A tryptophan at the very end of the target, a bacterial DUF1287 domain-containing protein, lay beside the last helix of a 78-residue minibinder. All structures were models, and computation, not experiment, decided whether a change strengthened, weakened or maintained binding.

Target sequence: MCGTASLTRQLQAQPILNMQPGDVLIRGGFPGHAVIVMDMAENAAGEKIYLLAQSYMPAQDIHILNNPNNKTMSPWYVLNNQDDIQTPEYFFTKEQLKTW

Starting binder sequence: EEYFKFAPPDDFTSKSPKSEKLFEGVKKVPKEEPNPEGWLSKIEEIFEKIVDDDDDDDPEILYRIAESLYLLLLLNFL

Backbone model:
Amino acid sequence: MCGTASLTRQLQAQPILNMQPGDVLIRGGFPGHAVIVMDMAENAAGEKIYLLAQSYMPAQDIHILNNPNNKTMSPWYVLNNQDDIQTPEYFFTKEQLKTW
Amino acid sequence: EEYFKFAPPDDFTSKSPKSEKLFEGVKKVPKEEPNPEGWLSKIEEIFEKIVDDDDDDDPEILYRIAESLYLLLLLNFL
């Protein structure tokens, strides 16, 4: 089994508006930090929202991330091409979305 | 307890019809500090449920999520 470098080479750039469940936001060099798009939802108007999950260092279980910038929608994030993504502990730019 | 139910607001429809199954064991906020052995075992359990699920859901979505979970494992434990 290959390490993180091999897996990250399999990831492809994903335009933010094309986000799908299973996509990742990944930042930094090697090693970096990543969160997963665990679910998405859409309404009749075509608005999309998504859930993110991460794990901290070995001491923490995988968990769903609260949305610190939208208490009403938390833990859901609203998908748009205007804003970058702020999670409780990490910041991601729209260009950091990757897919398999 | 709440970490097993992440329903979207009423007018939204989820794209992952097995969301409850995917979130089994996933917490909204960690309550206790897990040990690394428990974390790896939990990821393997989730991965096995996704891969070996005999219900007919969209397997590509589940497979992509399993790959992403494995990447998280490598980033946090290796």

In the starting design, helix 4 of the binder lay against that tryptophan, W100, and target L7 and I36. Helix 2 covered target M38, I62 and I64, and the preceding loop ran along target D39 to N43. All substitutions were in the binder.

The first mutant, bearing S to K at position 16, K to V at 28, W to L at 39 and L to V at 71, was predicted to underperform the starting design. It could not be placed reliably. Binder W39 had covered target S55, D61 and I62, and L71 had met target L7 and W100, so smaller side chains may have left gaps.

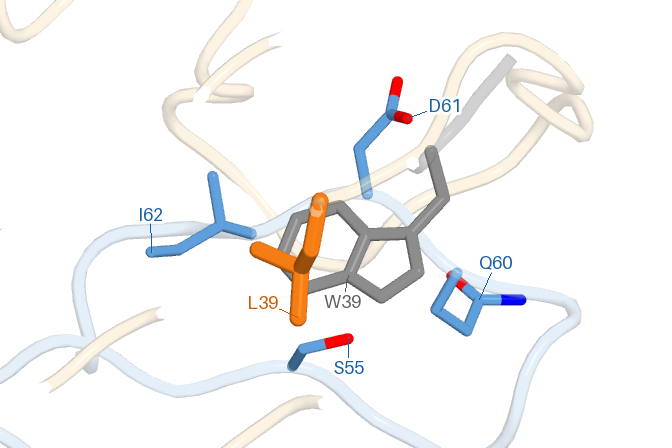
W to L at position 39, overlaid on the earlier pose near target S55, D61 and I62, with the old side chain gray, the new one orange and target residues blue. The close-ups each come from a single predicted structure, whose polar contacts are dashed; the text goes by what most predictions agree on, which may be fewer bonds.

For K to V at position 28, L to F at 72 and L to Q at 75, the computed verdict was an impaired binder. Its pose was uncertain. Binder L72 had fitted against target A34, I36 and Q54, where a ring may have been too bulky, and glutamine put a polar group where leucine had met target T4.

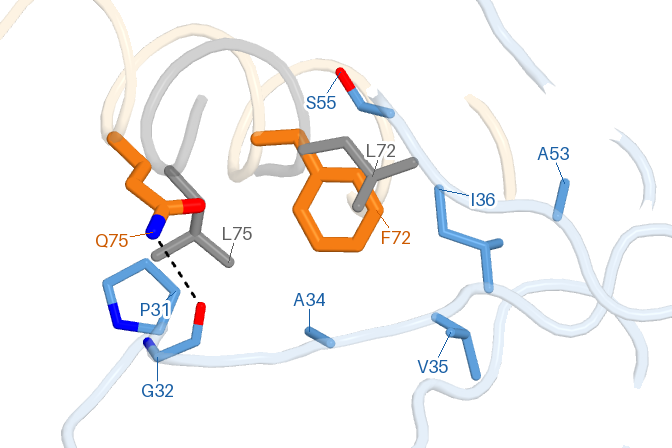
L to F at position 72 and L to Q at 75, near target A34, I36 and S55.

Together, D to E at position 11, S to D at 68, N to I at 76 and F to H at 77 seemed to hurt predicted binding severely. No dependable pose emerged. Binder S68 had hydrogen-bonded to target W100 and the G22 backbone, a snug site probably ill-suited to a charge. Isoleucine also could not make the side-chain hydrogen bond from binder N76 to the target S55 backbone.

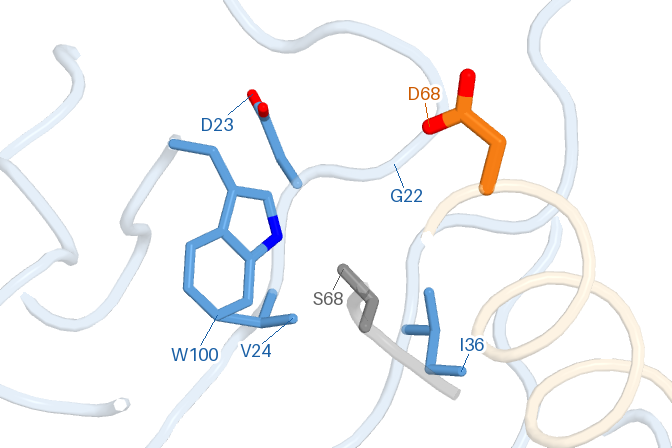
S to D at position 68, overlaid on the earlier pose near target G22, I36 and W100.

Combining I to V at position 61, R to Y at 64 and Y to W at 70 was a predicted loss for binding. The binder's placement was unresolved. Binder R64 had formed a salt bridge with target D23, and Y70 had rested on target M1 and L7. The new rings may have fitted poorly.

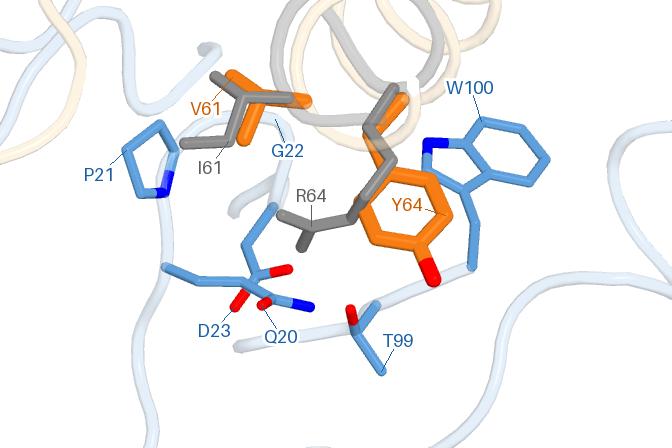
R to Y at position 64 and I to V at 61, near target Q20, P21 and D23.

With F to Q at position 12, E to T at 33, P to F at 34 and E to S at 67, weaker binding was computed. New contacts could not be assigned. Binder F12 had lain across target A41, E42, N43, E47 and I49, a broad patch that polar glutamine would probably cover less well.

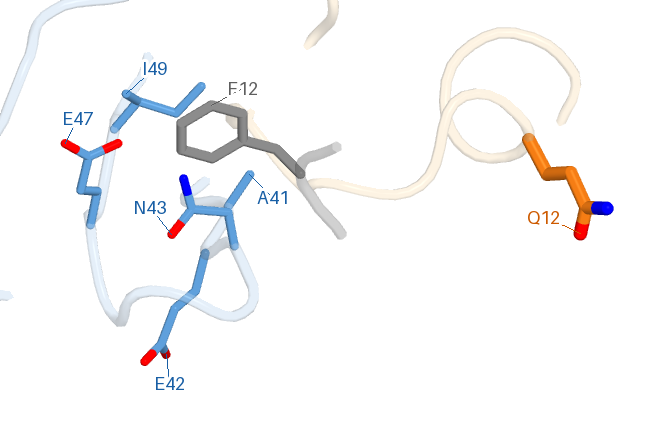
F to Q at position 12, overlaid on the earlier pose near target A41, N43 and I49.

The mutant bearing P to F at position 8, F to M at 12 and L to F at 75 was predicted to underperform the starting design. Its pose was also unreliable. Binder P8 had touched target A41 and W76, and losing both its rigidity and the flat F12 ring may have loosened the loop.

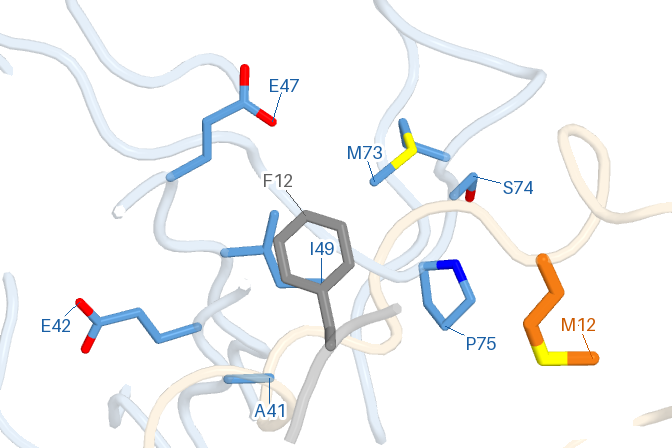
F to M at position 12, overlaid on the earlier pose near target A41, E47 and I49.

For E to K at position 33, I to L at 65 and L to F at 74, the computed verdict was an equivalent binder. Position 33 stayed peripheral, L65 kept target M38 while trading P21 for G22, and position 74 shifted from target L7 to T4. These hydrophobic exchanges apparently balanced out, and the starting design was retained.

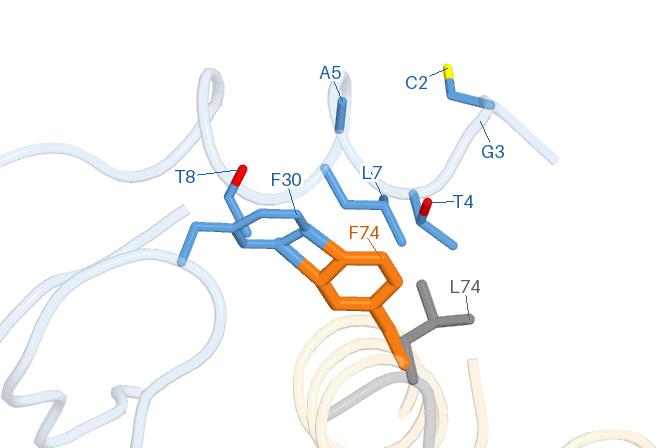
L to F at position 74, near target T4, L7 and T8.

Substituting P to M at position 8, D to Y at 11, F to I at 12 and L to Y at 22 seemed to hurt predicted binding greatly. The model gave no trustworthy placement. Binder D11 and L22 had only grazed the target, so the loss of the P8 and F12 contacts was the likelier cause.

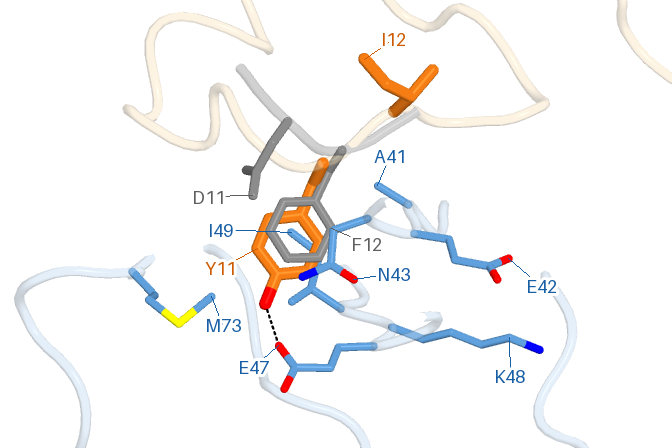
D to Y at position 11 and F to I at 12, near target A41, N43 and I49.

The set of D to G at position 10, S to V at 19, I to V at 65 and E to K at 67 was a predicted gain for binding. Binder K67 kept the contact with target W100 and added a hydrogen bond to target Q10, plausibly through lysine's longer reach. V19 gave up a hydrogen bond to target D39, V65 touched target P21 but no longer M38, and G10 made no lasting contact. No substitution could be credited alone, and all four were carried forward in the best design so far.

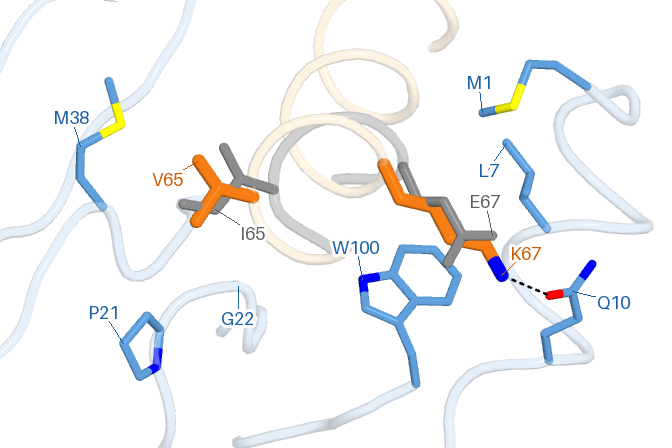
I to V at position 65 and E to K at 67, near target Q10, P21 and W100.

On that background, D to A at position 11, F to L at 12 and K to F at 67 gave much weaker computed binding. No reliable pose was found. Phenylalanine could not hydrogen-bond to target Q10, alanine shortened a side chain that had touched target N43, and position 12 again lost its ring.

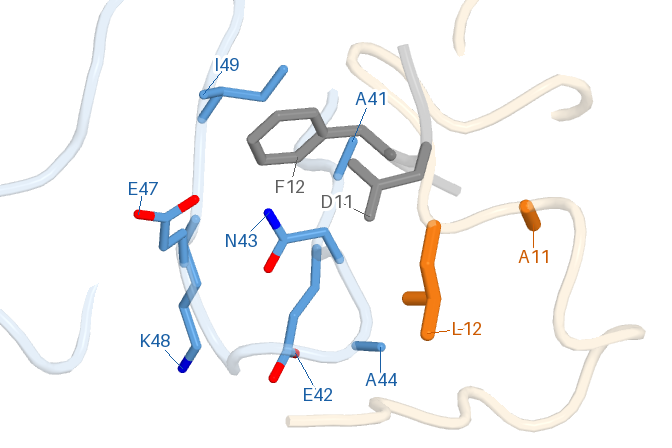
F to L at position 12 and D to A at 11, overlaid on the earlier pose near target N43 and I49.

The mutant bearing F to R at position 12, T to E at 13, K to F at 28 and E to R at 33 was predicted to fall far below the best design so far. Its placement was uncertain. Binder T13 had paired with target E42 through backbone atoms, which glutamate could also supply, so a charge replacing F12 was the more obvious liability.

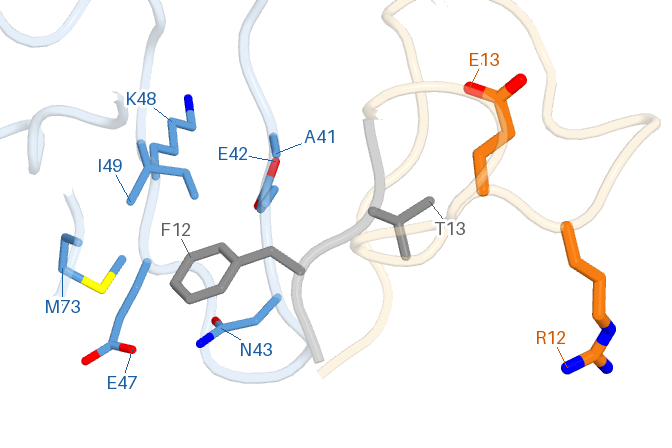
F to R at position 12 and T to E at 13, overlaid on the earlier pose near target E42, E47 and I49.

For K to I at position 28, F to E at 47 and L to T at 72, the computed verdict was a strongly impaired binder. Binder I28 gained contact with target I64, N66 and P75, but T72 kept only target A34, losing I36 and Q54. Position 47 had no stable target contact, although a charge there may have destabilized helix 3.

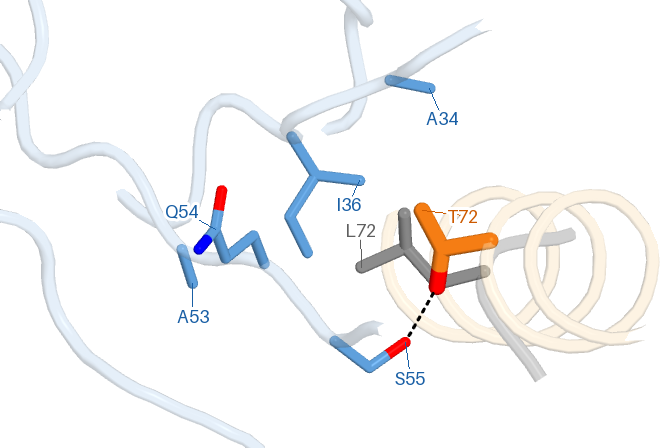
L to T at position 72, near target A34, I36 and Q54.

Together, F to Y at position 4, K to R at 15 and N to E at 35 seemed to hurt predicted binding. Binder Y4 kept target P75 but lost L51 and I64, and position 35 lost a backbone hydrogen bond to target D61. R15 preserved lysine's contacts with target M40 and E42 but approached target K48, possibly adding repulsion.

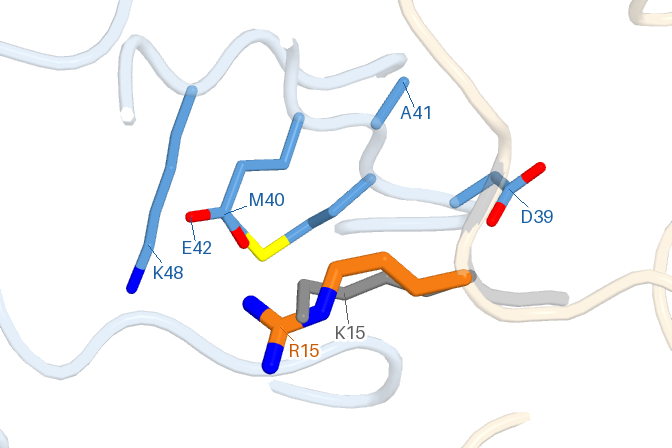
K to R at position 15, near target M40, E42 and K48.

Combining F to D at position 4, P to V at 30 and R to N at 64 was a large predicted gain for binding. Binder N64 rested against target W100 and made a backbone hydrogen bond to it, replacing arginine's interactions with target Q20, P21, D23 and T99. V30 still touched target Q60. D4 left the interface, while binder K5 reached target I64. The compact asparagine may have let helix 4 sit better, but the contacts did not fully explain the gain. This mutant became the best design so far.

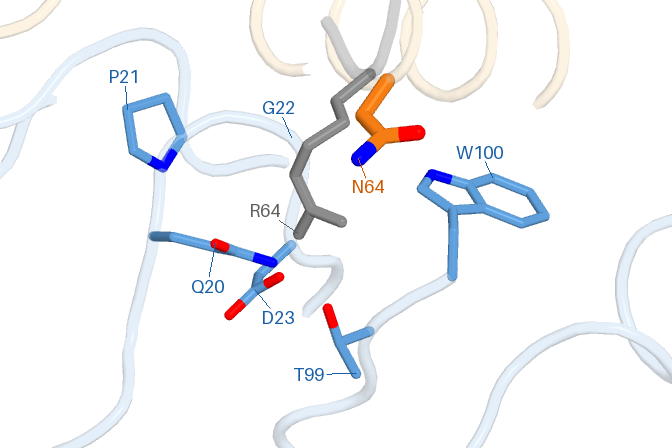
R to N at position 64, near target P21, D23 and W100.

With P to I at position 8, F to I at 12, K to L at 27 and L to W at 71, weaker binding was computed. Binder W71 extended to target L11, V24, I26, A34 and I36 and hydrogen-bonded to T8. However, I8 lost target A41, I12 lost target E47, L27 only brushed target I62, and the loop lost its hydrogen bonds from S14 to target D39 and from K15 to target M40. These losses may have outweighed the added burial.

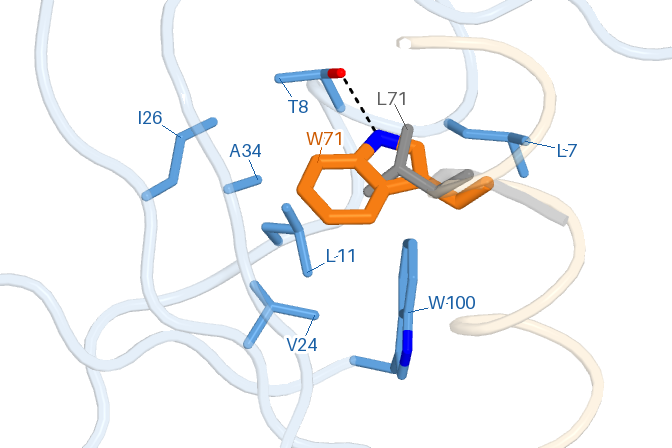
L to W at position 71, near target L7, T8, I26 and W100.

The mutant bearing K to N at position 5, F to Q at 6, V to F at 19 and K to Y at 67 was predicted to perform like the best design so far. Binder N5 left the interface, and Q6 exchanged target M38, L51 and I64 for P75 and a backbone hydrogen bond to W76. F19 reached target P21, while Y67 kept target W100 and traded Q10 for R9. New contacts from binder Y3 to target D39 and L51 may have compensated for the losses. The substitutions were not kept.

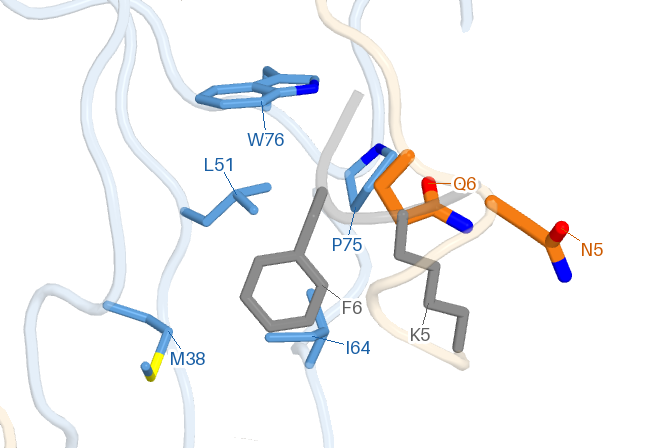
F to Q at position 6 and K to N at 5, near target L51, I64 and W76.

For F to Y at position 6, F to W at 12, V to A at 30 and I to E at 61, the computed verdict was an impaired binder. Binder W12 added target K48 and M73, but Y6 lost target M38 and L51. A30 still touched target Q60, and E61 set a charge against nonpolar target P21. A larger footprint at position 12 did not rescue the combination.

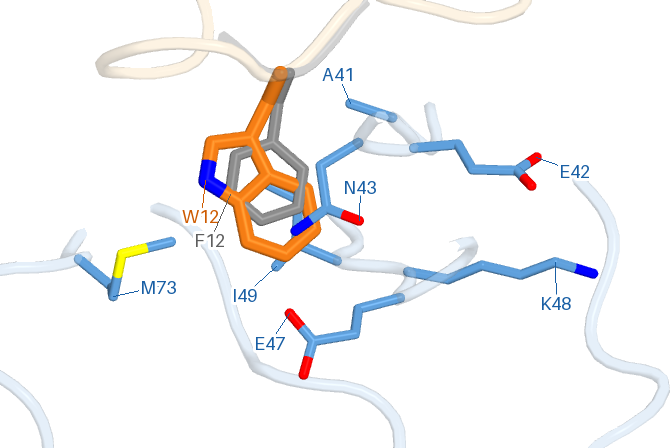
F to W at position 12, near target I49, K48 and M73.

The best design overall was predicted to bind far better than the start, with a confidently modelled interface. It carried F to D at position 4, D to G at 10, S to V at 19, P to V at 30, R to N at 64, I to V at 65 and E to K at 67.

Final binder sequence: EEYDKFAPPGDFTSKSPKVEKLFEGVKKVVKEEPNPEGWLSKIEEIFEKIVDDDDDDDPEILYNVAKSLYLLLLLNFL

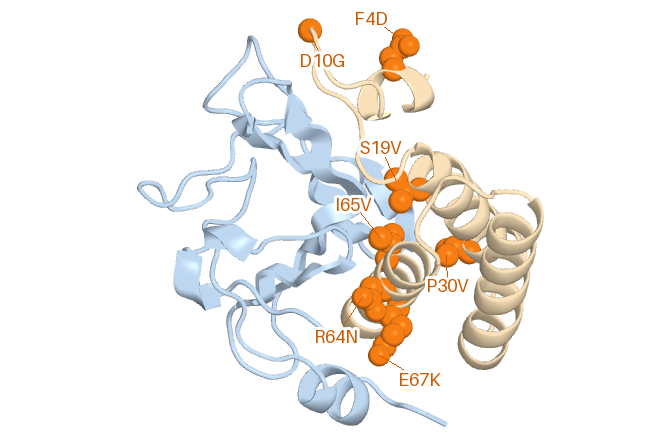
The final complex, with the target pale blue, the binder pale orange and side chains that differ from the start as orange spheres.

Since substitutions were always grouped, preferences at single positions remained inferences. The predictions favored a binder loop with P8 against target A41 and W76, F12 across target A41 to I49, and hydrogen bonds from positions 13 to 16 to target D39, M40 and E42. Binder F23 supplied hydrophobic cover for target M38, I62 and I64. On helix 4, the predictions favored compact N64 and small, polar S68 beside target W100, a long side chain such as lysine at 67, and leucines at 71 and 72 against target L7 and I36. Position 65 tolerated several aliphatic residues. The predictions argued most consistently against replacing F12, since every mutant that did so fared worse, and also against replacing P8, placing a charge at 68, or making 72 bulkier or more polar.